The target is inorganic pyrophosphatase: MTSSGTVVGFEGISPCSLPLSSQASFWQALDALVASSSIIIDRPRGTAHPRYADDIYPLDYGYLQETSSNDGSGIDVWVGTQAKKNVCAIIVAIDLHKRDSEIKILLGCTLEEKHIILERHNQGKQSAILIEAKVEEV

The starting nanobody, numbered sequentially rather than by an antibody scheme, is: EVQLVESGGGLVQAGGSLRLSCAASGFTVDGKNMGWYRQAPGKQRVVVASIFLFSYTVYPDSVKGRFTISRDNAKNTVYLQMNSLKPEDTAVYYCAKQGYYYGSESHWGQGTQVTVSS

Predicted complex (target, then binder):
């Protein structure tokens, strides 16, 4: 395999030419994805995991229909107890057993609920960070 | 060694109240997910109350508003306050340390019998 052609590194791209609203574009894209998708809750709040009776879902958990994640199923969502179900955060998780990574979208979660979900995704060989949605002014 | 000892069960009239206790040893209940389960004769063991970080609590609809889980970290004890008891609440009640999916090993006590007479 031959690699030829001009290589353009990031050093050739001026930082001033990058849009300052690129983080806002990401959150706008998530809003659009959620708004255009059906949310399917297949793990209701307060129910046990199908195979592990001691694993209780603290919030409604499900997925966005007609989307794809790493395992071929829809992108996972956690739905909190706030009345407005806005995208408020994402979880980015690394699972060393599965050797994969996934995002999980948080909708309408309180601060306590965000912490509970983050703690859940930091168990065993799973590690995660939570990134809150932010809208910067121009 | 993790141990959970349930107590406080007994016979009570419908409409009455009981408070169950779960004394834990071998681990600290503070910051742990804890739950109460019940098992009626011939039925599967089911969760009736869960407590998470920040004393965040979750209940199934069948007991919501009647049952309250709480913990006393100083006594390393978890409680279940059961009010407005009904005959269908008759079961053996178990306390458990809850875990997460894959490799979780639940520790169960021997349970405490609750009998609600009509």
């Amino acid at each position: 395999m031959t690699s030829s052609g001009t290589v353009v590194g990031f050093e050739g791209i001026s930082p001033c030419s990058l849009p300052l609203s690129s983080q806002a574009s990401f959150w706008q894209a998530l809003d659009a994805l959620v708004a255009s998708s059906s949310i399917i809750i297949d793990r209701p709040r307060g129910t046990a995991h199908p195979r592990y009776a001691d694993d209780i879902y603290p919030l409604d958990y499900g997925y966005l229909q007609e989307t794809s994640s790493n395992d071929g199923s829809g992108i996972d969502v956690w739905v909190g107890t706030q009345a407005k179900k806005n995208v408020c955060a994402i979880i980015v998780a690394i699972d060393l057993h599965k050797r994969d990574s996934e995002i999980k979208i948080l909708l309408g979660c309180t601060l306590e609920e965000k912490h509970i979900i983050l703690e859940r995704h930091n168990q065993g060989k799973q590690s995660a960070i939570l990134i809150e949605a932010k809208v910067e002014e121009v | 060694e993790v141990q959970l000892v349930e107590s406080g069960g007994g016979l009570v009239q419908a409409g009455g109240s009981l408070r169950l206790s779960c004394a834990a040893s071998g681990f600290t209940v503070d910051g742990k997910n804890m739950g109460w389960y019940r098992q009626a004769p011939g039925k599967q063991r089911v969760v009736v109350a869960s407590i998470f970080l920040f004393s965040y609590t979750v209940y199934p609809d069948s007991v919501k508003g009647r049952f309250t889980i709480s913990r006393d970290n100083a006594k390393n004890t978890v409680y279940l306050q059961m009010n407005s008891l009904k005959p269908e609440d008759t079961a053996v009640y178990y306390c458990a340390k809850q875990g997460y999916y894959y490799g979780s090993e639940s520790h169960w006590g021997q349970g405490t019998q609750v009998t609600v007479s009509s």

The structures and binding effects described here, however plausible, are computed predictions, not measurements.

Is predicted binding lower or higher with aspartate in place of the nanobody's Tyr56 and isoleucine in place of Tyr101?

Result: Much lower. Tyr56, in CDR2, hydrogen-bonds to target Arg45, Glu113 and the Pro58 backbone, while Tyr101, in CDR3, rests against target His49 and Tyr52. The candidate has no reliable pose. Aspartate may be repelled by target Glu113, but either substitution could be responsible.

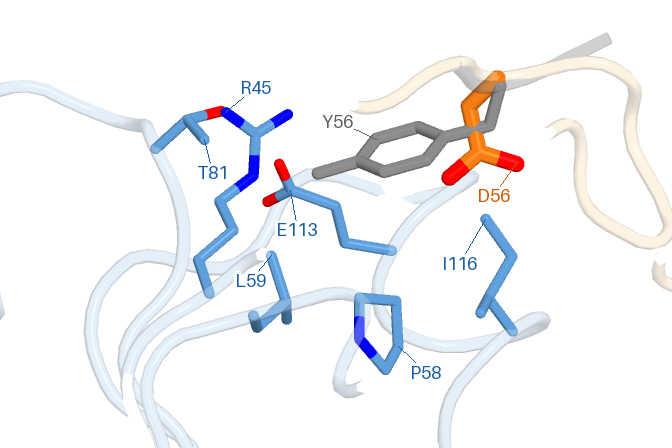
Aspartate (orange) in place of Tyr56 (gray), overlaid on the earlier pose, with target residues including Arg45, Pro58 and Glu113 in blue. Only one of the repeated predictions is pictured each time, with dashes for its possible hydrogen bonds; the text counts only contacts that most of the models share.

What is the predicted effect of glutamine in place of Thr57 and asparagine in place of Ser106?

Result: Strongly positive, and this candidate becomes the running best. Position 57 only grazes target Arg45 with either side chain. Asn106 stays against target Asp54 without the serine's hydrogen bond, and binder Tyr56 loses its hold on target Pro58. These contacts do not explain the gain, and neither substitution can be credited alone.

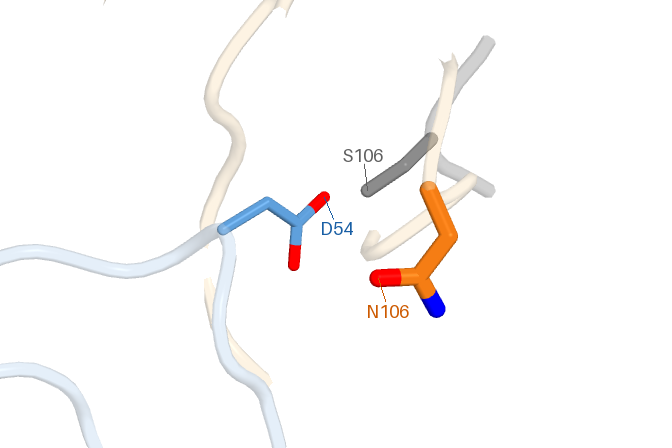
Asparagine in place of Ser106, beside target Asp54.

Relative to the running best, would leucine in place of Tyr56 be expected to raise or lower binding?

Result: Lower it, most likely by a lot. The tyrosine lies against target Arg45, Glu113 and Ile116 and hydrogen-bonds to both charged residues. Leucine keeps only the Ile116 contact, which suggests that hydrophobicity alone is too little for this partly charged patch.

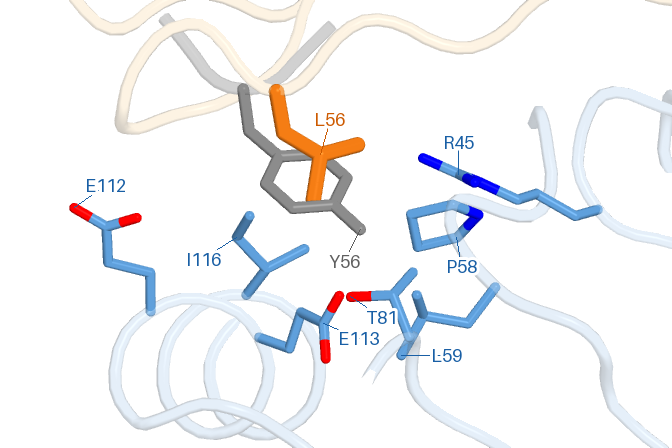
Leucine in place of Tyr56, among target Arg45, Glu113 and Ile116.

What does glutamate in place of Val58 do to the modelled strength of the complex?

Result: Weakens it greatly. Val58, in CDR2, sits against target Arg45 and Pro58. A glutamate might seem a natural partner for that arginine, yet the candidate cannot be placed with confidence. The spot probably suits a compact, nonpolar side chain better than a long, charged one.

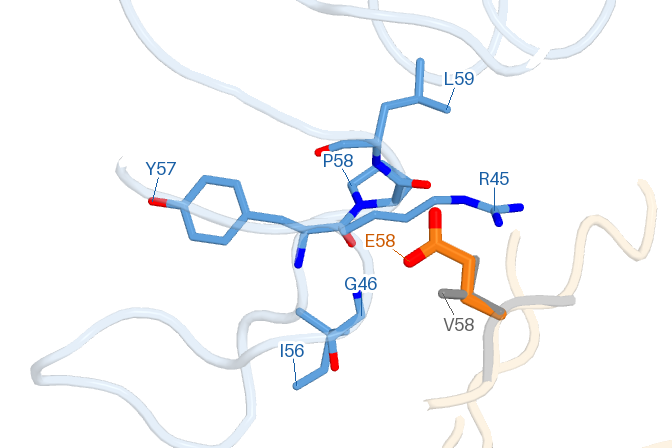
Glutamate in place of Val58, overlaid on the earlier pose near target Arg45, Gly46 and Pro58.

Is computed binding lower or higher with asparagine in place of Tyr56 and leucine in place of Asn106?

Result: Far lower. No dependable pose emerges, so only the old contacts offer clues. Asparagine is probably too short to bridge target Arg45 and Glu113 as tyrosine does, and leucine would bring a nonpolar group up to target Asp54. Their effects cannot be separated.

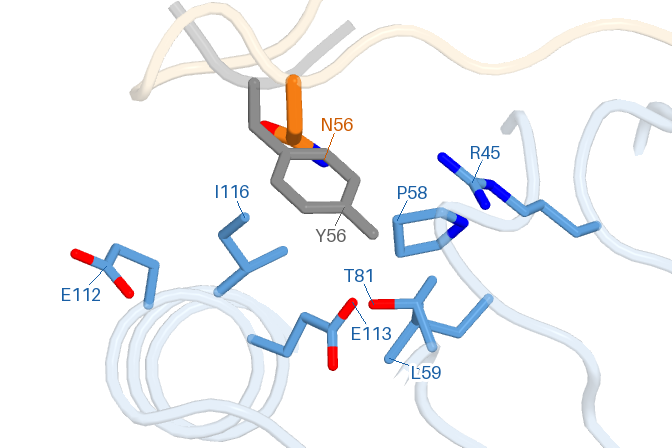
Asparagine in place of Tyr56, with target Arg45, Glu113 and Ile116.

What effect on binding is expected from leucine in place of Phe54 and tyrosine in place of Ser104?

Result: Strongly negative. Phe54 covers Glu112, His115 and Ile116 on a target helix, whereas leucine reaches only Glu112. Ser104 touches target Tyr52 and hydrogen-bonds to target Asp54, but the bulkier tyrosine finds no lasting partner. Both CDR2 and CDR3 give up contacts, and either loss could matter.

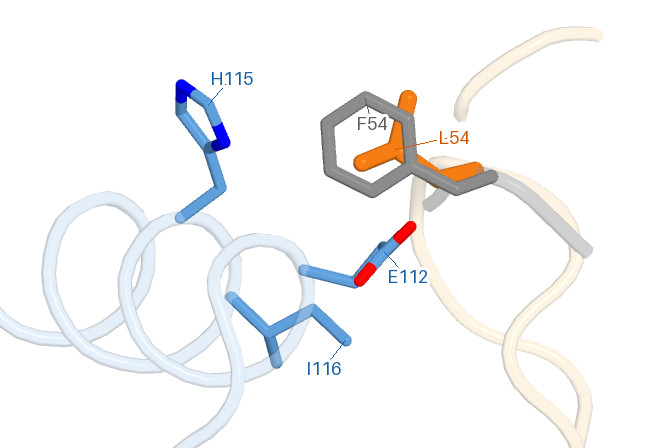
Leucine in place of Phe54, beside target Glu112, His115 and Ile116.

Would serine in place of Tyr101 be expected to raise or lower binding, compared with the running best?

Result: Raise it, most likely, and Ser101 is carried forward with Gln57 and Asn106. Serine gives up the contact with target His49 but still touches target Tyr52 and keeps its backbone hydrogen bond to target Asp55. Its hydroxyl adds a bond to that aspartate, which plausibly more than repays the loss of the ring.

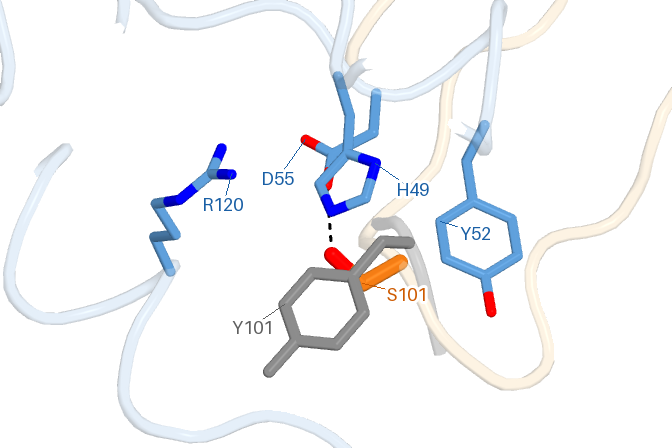
Serine in place of Tyr101, with target His49, Tyr52 and Asp55.

What happens to the predicted strength of the complex with methionine in place of Phe54, phenylalanine in place of Tyr56 and proline in place of Tyr100?

Result: It falls sharply. The candidate has no trustworthy pose. It lacks the ring that covers the target helix, the hydroxyl that bonds to target Arg45 and Glu113, and the CDR3 tyrosine that meets target Glu119, Arg120 and Gln123. Any of these losses could contribute.

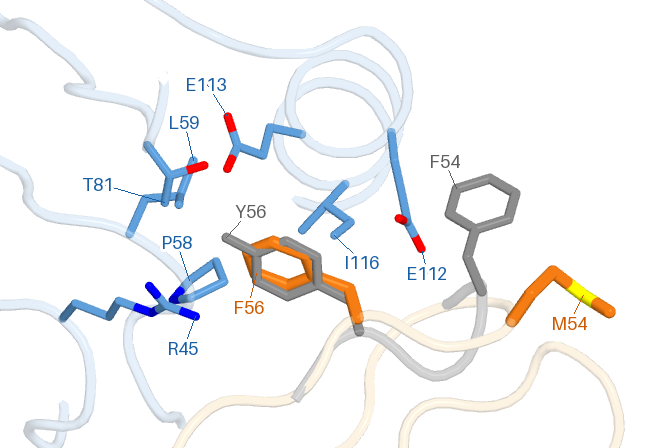
Phenylalanine in place of Tyr56 and methionine in place of Phe54, near target Arg45, Glu112, Glu113 and Ile116.

Is modelled binding lower or higher with asparagine in place of Ser55 and glycine in place of Ser104?

Result: Lower. Position 55 has no consistent target contact before or after, and position 104 now only brushes target Asp54, whether as serine or glycine. Glycine might loosen CDR3, but the contacts offer no explanation.

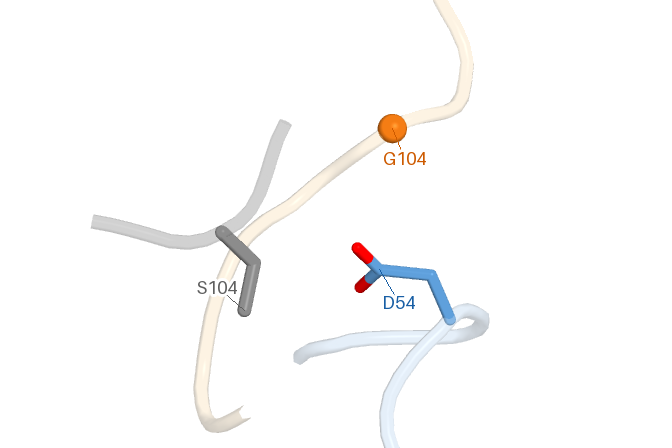
Glycine in place of Ser104 near target Asp54, with the earlier binder overlaid on the new pose.

What is the predicted effect of asparagine in place of Ser55 alone?

Result: Negative. Neither side chain holds on to the target, and the decline comes even though binder Ser104 gains contact with target Tyr52. The cause may be indirect, perhaps a change in the shape of CDR2 between Phe54 and Tyr56.

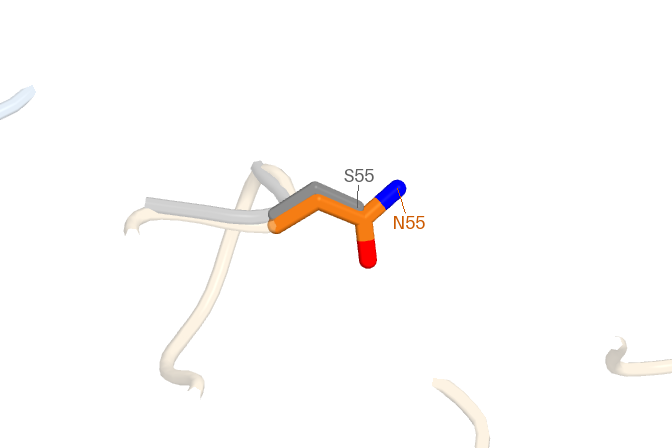
Asparagine in place of Ser55, with no target residue near enough to draw.

Would phenylalanine in place of Tyr56, by itself, be expected to raise or lower binding?

Result: Lower it, most likely by a wide margin. The ring still lies against target Glu113 and Ile116, and meets Pro58 instead of Arg45, but the hydrogen bonds to target Arg45 and Glu113 vanish. Since the two side chains differ only by a hydroxyl, those bonds appear central to the tyrosine's value.

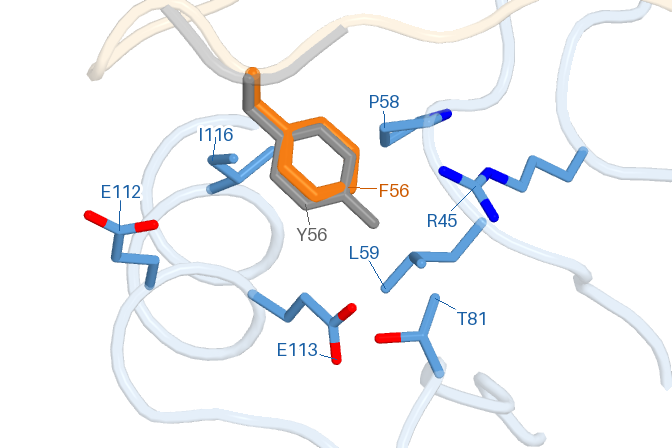
Phenylalanine in place of Tyr56, among target Arg45, Pro58, Glu113 and Ile116.

What do phenylalanine in place of Gly99 and valine in place of Tyr102 do to the computed strength of the complex?

Result: Weaken it greatly. Position 99 keeps its backbone hydrogen bond with target Asp54 and adds packing there, while position 102 still touches target Tyr52. However, binder Ser101 loses its side-chain bond to target Asp55. One or both substitutions may distort CDR3 enough to misalign that serine.

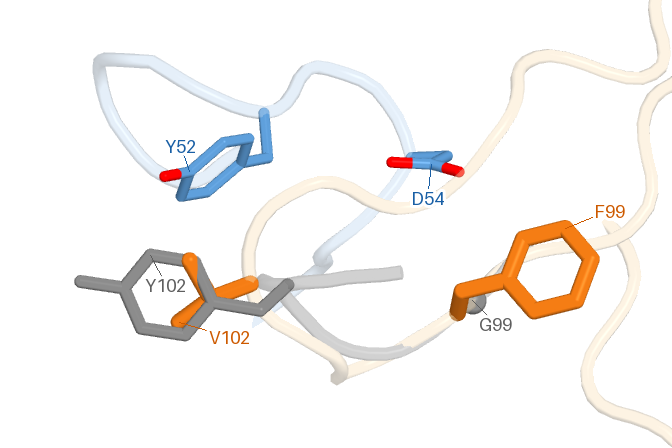
Phenylalanine in place of Gly99 and valine in place of Tyr102, with target Tyr52 and Asp54.

Is predicted binding lower or higher with aspartate in place of Glu105?

Result: Lower. Glu105 only skims target Asp54, and the shorter aspartate, with the same charge, makes no persistent contact. Binder Tyr102 meanwhile picks up target His97. These small shifts do not account for the drop.

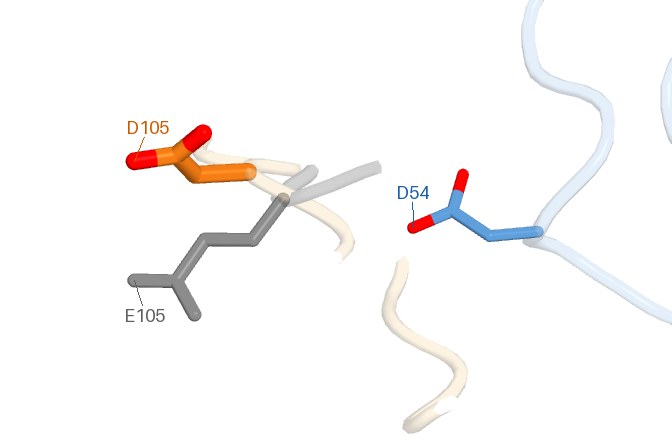
Aspartate in place of Glu105, near target Asp54.

What is the expected effect on binding of phenylalanine in place of Leu53 and proline in place of Ser101?

Result: Strongly negative. Leu53 rests on target Glu119, where a larger ring might crowd the helix. Proline has neither a hydroxyl nor a backbone NH, so it cannot reproduce the serine's bonds to target Asp55. With the candidate's pose uncertain, both explanations remain guesses.

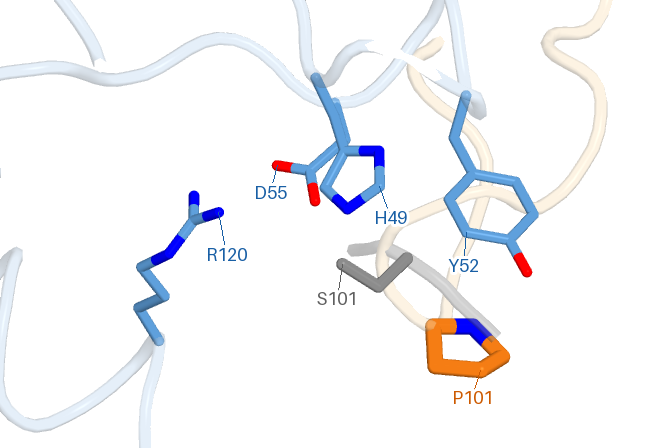
Proline in place of Ser101, overlaid on the earlier pose near target His49, Tyr52 and Asp55.

Would glycine in place of Leu53, proline in place of Ser101 and aspartate in place of Glu105 be expected to raise or lower binding?

Result: Raise it, most likely, making this the running best. Gly53 gives up the packing on target Glu119 and merely brushes the helix, Pro101 loses the bonds to target Asp55, and Asp105 has no steady partner. The pose shifts, however. Binder Lys32 now meets target Glu119, binder Asn33 hydrogen-bonds to the target's Ile116 backbone, and binder Tyr37 moves its bond from the backbone of target Ala53 to that of Asp54.

Removing bulk at position 53 may let the nanobody settle differently. Still, the gain belongs to the combination, especially as Pro101 and Asp105 each appear in a poorer candidate.

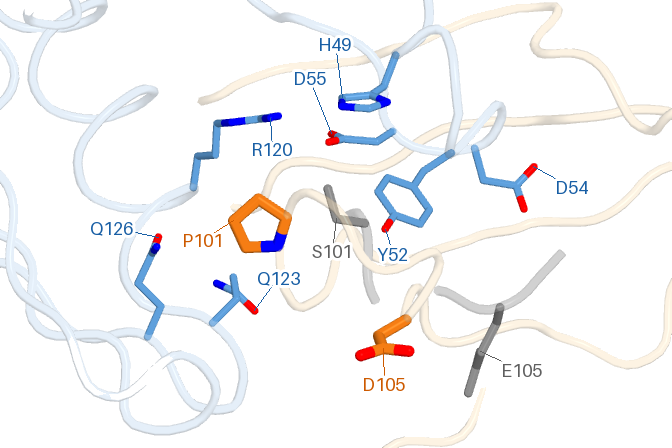
Proline in place of Ser101 and aspartate in place of Glu105, with target Asp54, Asp55, Arg120 and Gln123.

That candidate is the best of the series and is predicted to bind far better than the start. It carries Gly53, Gln57, Pro101, Asp105 and Asn106: EVQLVESGGGLVQAGGSLRLSCAASGFTVDGKNMGWYRQAPGKQRVVVASIFGFSYQVYPDSVKGRFTISRDNAKNTVYLQMNSLKPEDTAVYYCAKQGYPYGSDNHWGQGTQVTVSS

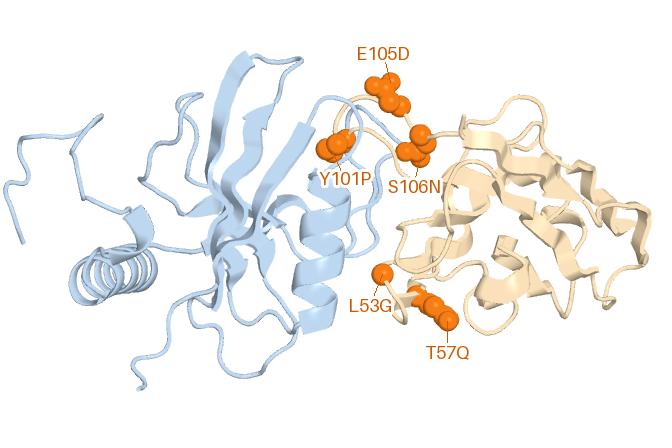
The final complex, with the target pale blue, the binder pale orange and side chains that differ from the start as orange spheres.

For this target, the predictions favor an aromatic CDR2 against the helix bearing target Glu112, Glu113, His115 and Ile116. The clearest preference is for binder Tyr56, with both ring and hydroxyl. Compact, nonpolar Val58 is also favored, as is Phe54 on less direct evidence. Binder Phe52, Val47 and Tyr37 cover target Ile56.

Along the target loop from Tyr52 to Asp55, the predictions favor hydrogen-bonding partners, supplied in the best design by binder Tyr37, Asn106 and the Tyr102 backbone, with a salt bridge from the binder's own Arg45 to target Asp54. Binder Tyr100 reaches further, bonding to target Asp95. At binder position 101, serine outranks tyrosine, while proline does well only alongside Gly53 and Asp105.

The predictions discourage replacing the binder's Tyr56, placing glutamate at 58 or asparagine at 55, and shortening Glu105 on its own. Large rings at 53, 99 and 104 also look unpromising, though each is tested only alongside another substitution.